Student: How does a minibinder grip a largely helical surface where oily side chains lie among lysines and asparagines? The target is a Methylococcaceae transmembrane protein, possibly just one domain of it.

Its sequence is: MISPDQSTRRRHVNKRLTRCAHRVWCKFINGCRPFRQWLVIPLLAVPLSGHAYAESASEAAVKTAFLYNFFKFIQWPQASDTPNGHNLCTTENDMLGDSPDVLKDKTIGDQPIVVLRGKGVNDLKDCHLVFIGATENAASILKKLNGLPIVTVSDQPGFIDLGGTISLLQSDNRLNFEINLAVANKNGVHIGAQLLKLAKRVITEQ

The 71-residue binder starts as: SPDPTIYPGKGNRYLVKMAEEPNGGEDDDPDDPNAPRTIFVVVVDVKPDGSHTLEDRTFPSRAAMEAYRDQ

Backbone model:
Amino acid sequence: MISPDQSTRRRHVNKRLTRCAHRVWCKFINGCRPFRQWLVIPLLAVPLSGHAYAESASEAAVKTAFLYNFFKFIQWPQASDTPNGHNLCTTENDMLGDSPDVLKDKTIGDQPIVVLRGKGVNDLKDCHLVFIGATENAASILKKLNGLPIVTVSDQPGFIDLGGTISLLQSDNRLNFEINLAVANKNGVHIGAQLLKLAKRVITEQ
Amino acid sequence: SPDPTIYPGKGNRYLVKMAEEPNGGEDDDPDDPNAPRTIFVVVVDVKPDGSHTLEDRTFPSRAAMEAYRDQ
């Protein structure tokens, strides 16, 4: 799994940087047998693994902070109230690692945040906010949740166009978000002005 | 232009701004980083093992927030 280096530049750089190994078709040079082995081994061993893991951990932690912030500025209808607090649900392949566990000690007002991970599509109806993993079938999940007062969040490309409520946008070590206010209003969820002011884009038409 | 919602700090610290409110009756320069404000931030500190902490904090000015970020 390649960390989202926010572009395909890593792939392009690898193609350019393989100039040292560019003689793989060297029918013309032919005599350079033993040196090719040296170029392959040292380049593969060292740099890429550690770099990718550190970036992924930071990304998950920042996403978790945004999910926490969304609870602070969203009001659900009173019919959504539960005795246990505000349910933050994630789908099975959320890619967040252990990051959401820090929310279990957090409250919004006097209400705790209840973190419910790895939920299947049939188990989401009691959620206040659902984080949908980027590899999930978001269209199927959104269809199942249609009309319910549930805020959906994903970093999946095009999520807003599928009827999602909040799209997370990753670009060059920055995380922004867009909000479909028309979907939120149709589902009876109120999004506070402070959150709308921070959104990169707010969609008001269906 | 709008302020960024993430302020990368030193190491693996990230400041996610939630809100910023003026904190005084005087008409301070809105671009003065020392103007009195209440800036609400979520601080994320990521450790090498991938664990992190998440802490609500406030700062009395943009300069104070930026000094904390740069530590």
């Amino acid at each position: 799994m390649i960390s989202p280096d926010q572009s395909t530049r890593r792939r392009h750089v690898n193609k350019r940087l393989t100039r040292c190994a560019h003689r793989v078709w060297c029918k013309f040079i032919n005599g350079c047998r033993p040196f090719r082995q040296w170029l392959v081994i040292p380049l593969l061993a060292v740099p890429l693994s550690g770099h990718a893991y550190a970036e992924s951990a930071s990304e998950a932690a920042v996403k978790t902070a945004f999910l926490y912030n969304f609870f602070k500025f969203i009001q659900w209808p009173q019919a959504s109230d539960t005795p246990n607090g505000h349910n933050l649900c994630t789908t099975e392949n959320d890619m967040l690692g252990d990051s959401p566990d820090v929310l279990k000690d957090k409250t919004i007002g006097d209400q705790p945040i209840v973190v419910l991970r790895g939920k299947g599509v049939n188990d989401l109806k009691d959620c206040h906010l659902v984080f949908i993993g980027a590899t999930e079938n978001a269209a199927s999940i959104l269809k199942k949740l249609n009309g319910l007062p549930i805020v959906t969040v994903s970093d999946q490309p095009g999520f807003i166009d599928l009827g999602g409520t909040i799209s997370l946008l990753q670009s060059d070590n920055r995380l922004n978000f867009e909000i479909n206010l028309a979907v939120a209003n149709k589902n009876g969820v109120h999004i506070g002005a402070q959150l709308l002011k921070l959104a990169k884009r707010v969609i008001t038409e269906q | 232009s709008p302020d960024p919602t993430i302020y990368p700090g030193k190491g693996n610290r990230y400041l996610v701004k939630m809100a910023e409110e003026p904190n005084g009756g005087e008409d301070d320069d809105p671009d003065d980083p020392n103007a009195p404000r209440t800036i609400f931030v979520v601080v994320v500190d990521v450790k090498p093992d991938g664990s992190h902490t998440l802490e609500d904090r406030t700062f009395p000015s943009r300069a104070a927030m930026e000094a904390y970020r740069d530590q």

Tutor: It has to cover nonpolar groups without stranding polar ones away from water, and this design lays its strands across the site. The structures and all effects on binding come from computational prediction, not from experiments.

Student: Binder V42 rests on target Y68, and binder H52 on target A61, S99 and V102. What do V42M and H52Y do?

Tutor: Predicted binding is reduced, so neither stays. Y52 adds hydrogen bonds to S99 and M42 still meets Y68, but binder D56 loses its packing and hydrogen bond with Y68. Either larger side chain could be responsible.

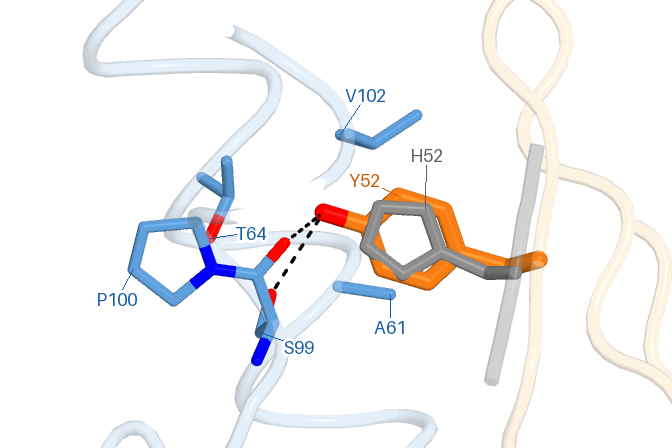
H52Y near target A61, S99 and V102, with the old side chain gray, the new one orange and target residues blue. In every panel, a dashed line is a polar contact in that particular model; the text goes by what most predictions agree on, which may be fewer bonds.

Student: What about I6F with D70A? In the binder's first strand, I6 touches target V62, R174 and L175, while helical D70 has no lasting contact.

Tutor: Predicted binding is essentially unchanged, and the start remains the working design. F6 trades L175 for target N173, and A70 stays uninvolved. Binder T5 reaches target F177 and binder D56 pairs with target K106, without evident benefit.

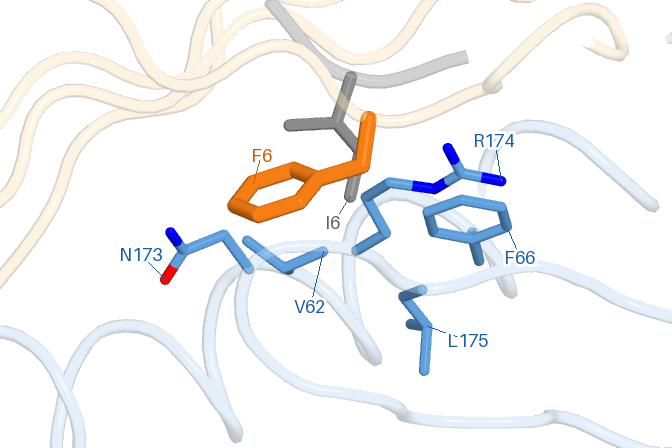
I6F near target V62, N173, R174 and L175.

Student: Binder M18, in the second strand, lies against target N69, K72 and F73, and V44, in the third, against target A61. How do M18Y and V44R fare?

Tutor: This variant is expected to be a far weaker binder and is dropped. It has no reliable placement to inspect. A rigid ring may fit poorly where methionine bends, or arginine may bury charge against alanine.

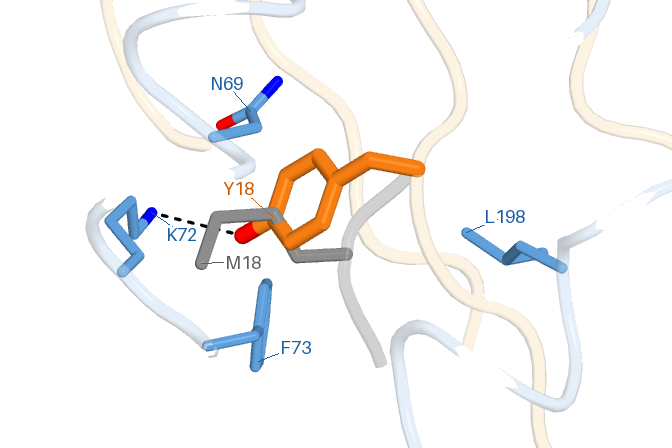
M18Y near target N69, K72 and F73.

Student: Suppose M18T comes with V16R, replacing a second-strand valine that touches target F66?

Tutor: The pair is predicted to destabilize the complex greatly and is discarded. Again the binder's position is uncertain. Charge beside phenylalanine and a shorter reach at 18 are both plausible costs.

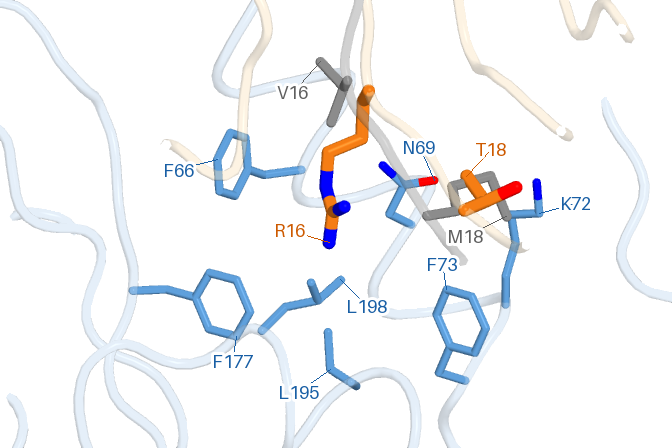
M18T and V16R near target F66, N69, K72 and F73.

Student: Binder E55, in the fourth strand, only grazes target K106. Does E55Q matter?

Tutor: Predicted binding is about the same, so E55 stays. Glutamine also just brushes K106, suggesting that this charge contributes little. Binder V16 picks up target A65.

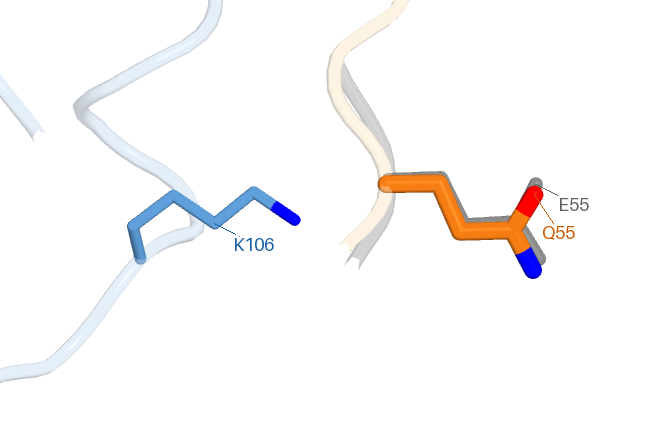
E55Q beside target K106.

Student: And A19S with V42Y? Binder A19 skims target Q194 from the second strand, and V42 meets target Y68 from the third.

Tutor: Predicted binding holds roughly level, and neither is adopted. S19 has no stable partner, while Y42 covers target A65, Y68 and N69, hydrogen bonding to N69. Binder V16 and M18 gain contacts, but I6 and Y14 lose some, perhaps cancelling the benefit.

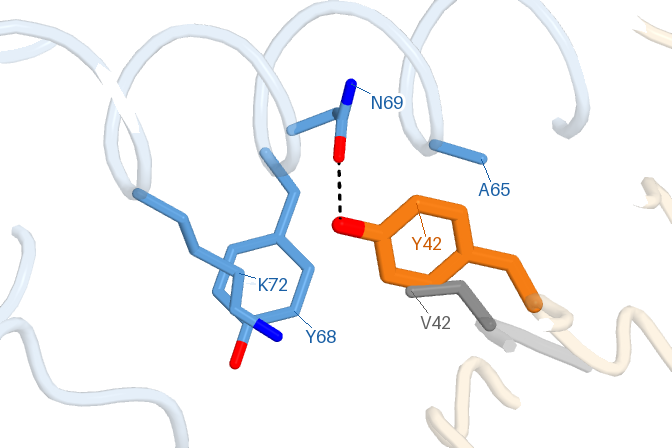
V42Y near target A65, Y68 and N69.

Student: Binder loop residue T5 hardly reaches target L175 and N176, and I6 sits on target V62, R174 and L175. What follows from T5V and I6V?

Tutor: The variant is predicted to bind better and becomes the working design. Both valines meet target F66, with V6 retaining V62 and L175. Binder P4 gains target R174, and binder V16 gains target A65. Covering F66 with nonpolar groups probably helps, though the credit cannot be divided.

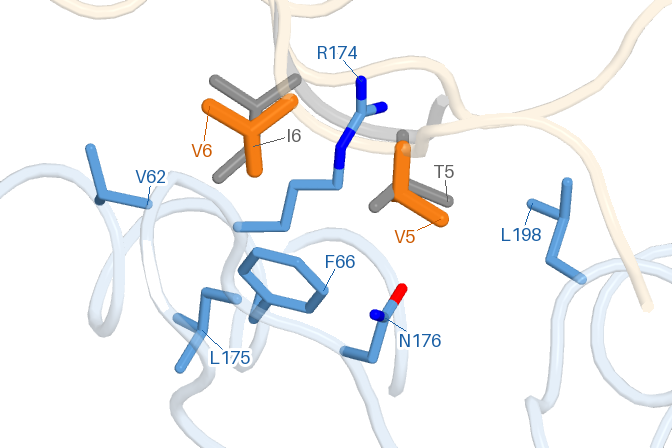
T5V and I6V near target V62, F66 and L175.

Student: What does V42L alone do where the valine touches target Y68?

Tutor: It leaves predicted binding much as it is, so valine stays. Leucine adds target A65, while binder D56 lets go of Y68, possibly an even exchange.

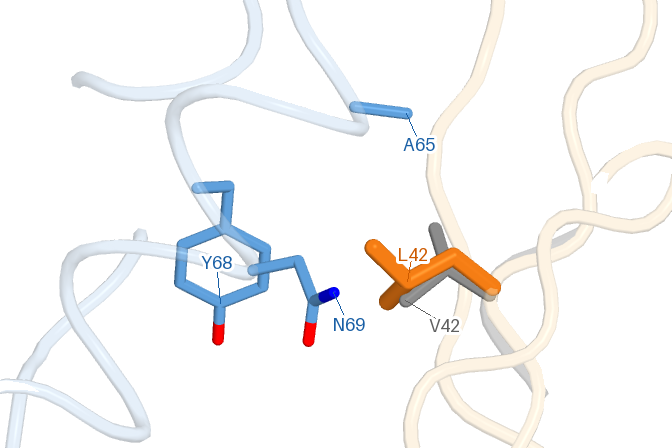
V42L near target A65, Y68 and N69.

Student: Binder V6 now contacts target V62, F66 and L175, while loop residue P48 has no regular partner. How about V6Y with P48Y?

Tutor: That is expected to be a weaker binder and is set aside. Y6 keeps those contacts, adds target R174 and hydrogen bonds to the backbone of target N173, while Y48 stays out of the interface. These contacts do not account for the decline.

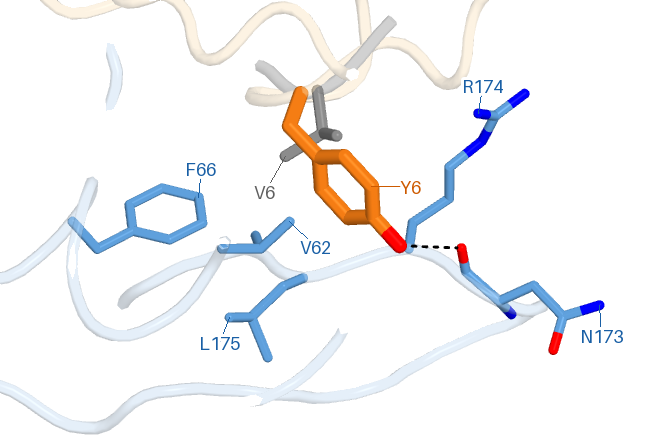
V6Y near target V62, F66, N173 and R174.

Student: In the fourth strand, binder H52 faces target A61, S99 and V102. What happens with H52F?

Tutor: It is predicted to stabilize the complex and joins the working design. Phenylalanine retains those partners and adds target T64. This patch seems to suit a nonpolar side chain. The earlier tyrosine carries a hydroxyl, but its pairing with V42M prevents a clean comparison.

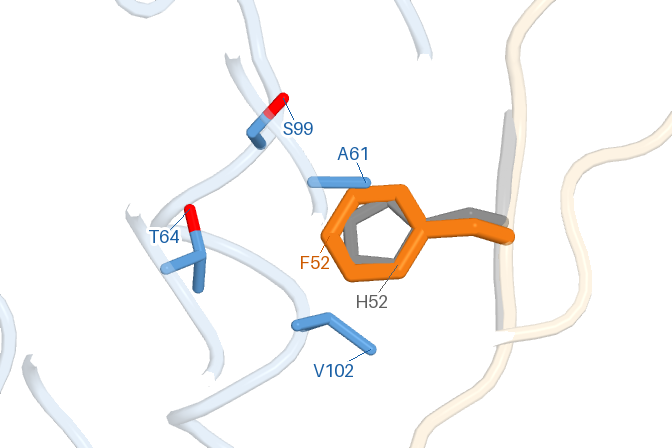
H52F near target A61, T64, S99 and V102.

Student: What of V42Q and V46T, replacing third-strand valines that touch target Y68 and S58, respectively?

Tutor: Predicted binding is sharply reduced, so both valines remain. T46 keeps S58, but Q42 shifts to target A65 and binder D56 loses Y68. Binder V5 and K17 gain target L198. Since V42L tolerates the same D56 loss, added polarity at the interface is a likelier cause.

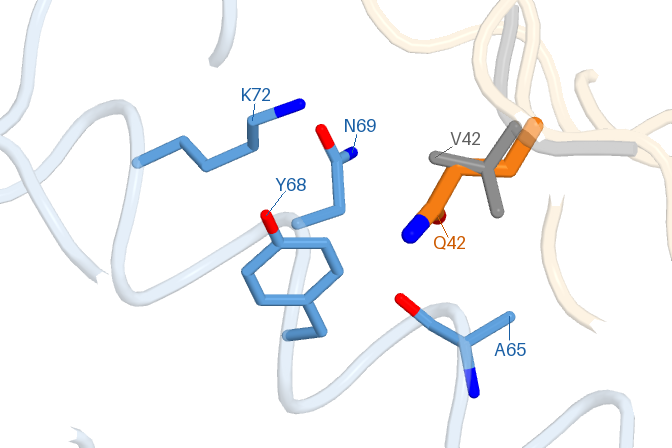
V42Q near target A65, Y68, N69 and K72.

Student: Binder K17 lightly brushes target N69 and L198, and M18 spans target N69, K72 and F73. How do K17Q and M18L compare?

Tutor: The variant is predicted to bind far worse and is not kept. Q17 only grazes L198, and L18 loses K72. Branched leucine may fit less well than flexible methionine, although removing the binder's lysine could also matter.

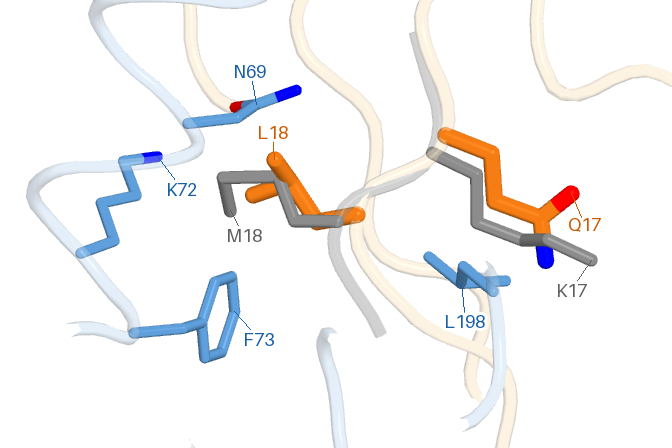
K17Q and M18L near target N69, K72, F73 and L198.

Student: And M18L with V5N? Binder V5 currently lies on target F66 and F177.

Tutor: This too is expected to be a much weaker binder and is dropped. N5 keeps F66, loses F177 and hydrogen bonds to target N176 and the L198 backbone, which may not repay burying an amide. L18 retains all of methionine's partners here, so losing K72 cannot explain both leucine variants.

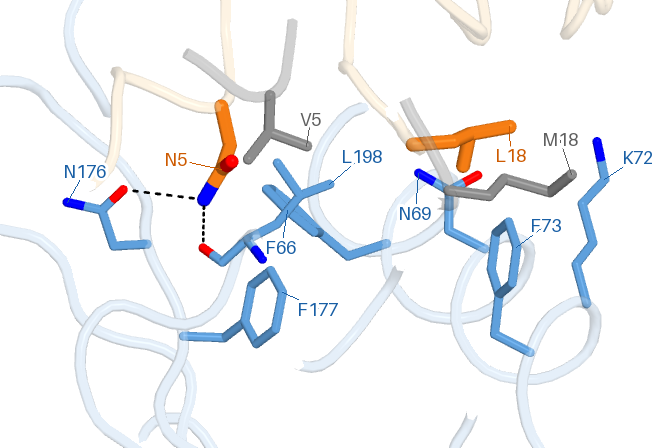
V5N and M18L near target F66, K72, F73 and N176.

Student: Binder N12, in a loop, just reaches target S58, and binder E21, in the second strand, skims target Q194 and K197. What do N12H and E21D bring?

Tutor: They are predicted to destabilize the complex, so the working design stands. Neither new residue holds a contact, and binder P4 and V5 lose target R174 and F177, respectively. The effect may be indirect.

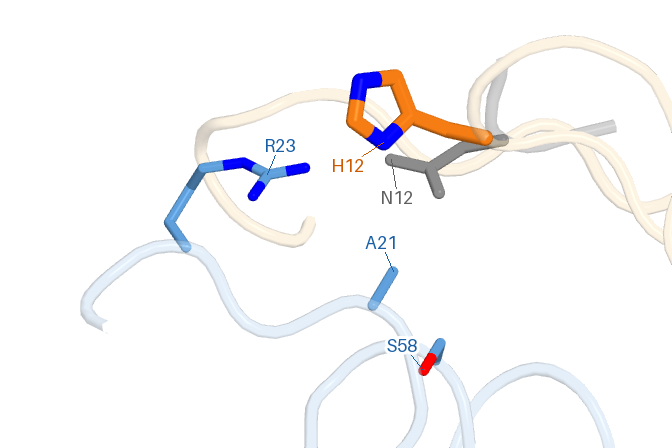
N12H near target A21, R23 and S58.

Student: Binder loop residue P2 rests on target K200, and F52 on target A61, T64, S99 and V102. What about P2D with F52P?

Tutor: Predicted binding is improved, and both carry forward. D2 scarcely meets K200, but binder S1 forms backbone-to-backbone hydrogen bonds with target A199 and K200. P52 keeps all but T64, and binder V46 loses target S58. The backbone pairing may help while proline preserves nonpolar cover, though neither replacement is isolated.

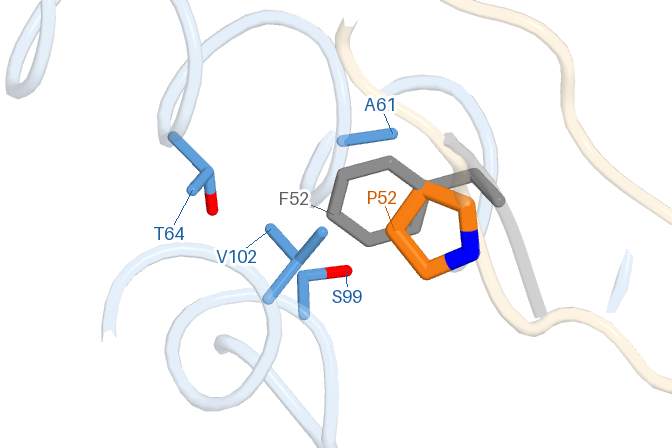
F52P near target A61, T64, S99 and V102.

Student: Binder V42 and D56 both touch target Y68, and fourth-strand D56 also hydrogen bonds to it and forms a salt bridge with target K72. How do V42P and D56E fare?

Tutor: The variant is predicted to bind far worse and is discarded. No dependable arrangement emerges. Proline lacks an amide hydrogen and may disrupt the third strand, or the longer glutamate may misplace its charge.

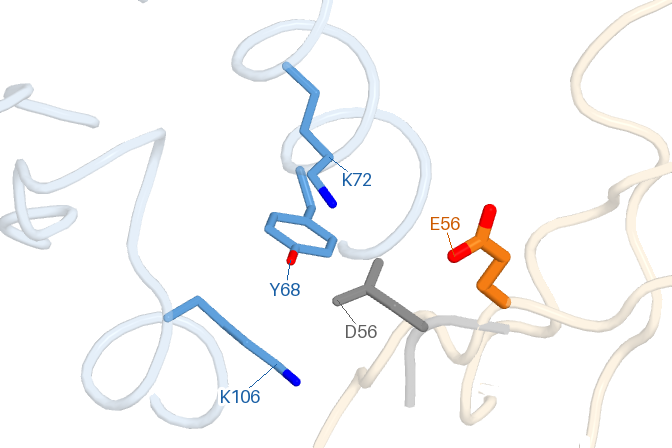
D56E near target Y68, K72 and K106, with the variant laid onto the working design's pose.

Student: Which design is best overall?

Tutor: The one carrying P2D, T5V, I6V and H52P, which is predicted to bind far better than the start, with a confidently modelled interface.

Its sequence is: SDDPVVYPGKGNRYLVKMAEEPNGGEDDDPDDPNAPRTIFVVVVDVKPDGSPTLEDRTFPSRAAMEAYRDQ

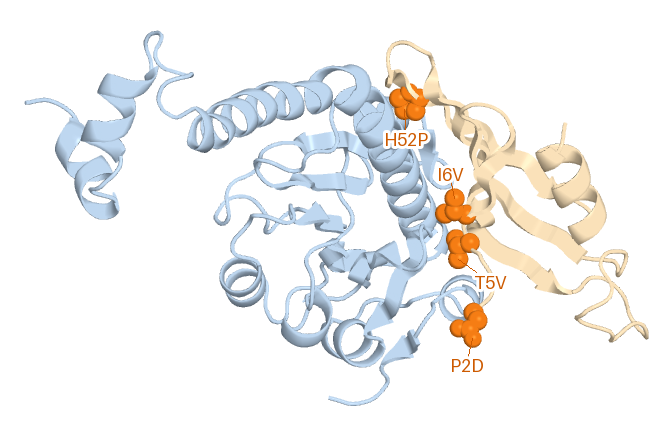
The final complex, with the target pale blue, the binder pale orange and side chains that differ from the start as orange spheres.

Student: So what does this target want from a binder?

Tutor: The predictions favor compact nonpolar residues at binder positions 5, 6 and 16 around target F66, and methionine at 18 against target N69, K72 and F73. At 52 they favor phenylalanine or, alongside D2, proline. Valine suffices at 42, with leucine and tyrosine apparently tolerated.

The best design also keeps binder Y14 on target S58 and V62, V44 on target A61, and L54 on target A65, Y68 and V102, although Y14 and L54 are never varied. Its polar anchors include binder D56 with target Y68 and K72, and the backbone of binder S1 with target A199 and K200.

The predictions disfavor variants with arginine at 16 or 44, an amide side chain at 5 or 42, proline at 42, or a replaced M18, though all those warnings come from paired replacements. Extra side-chain hydrogen bonds are no assurance of better predicted binding.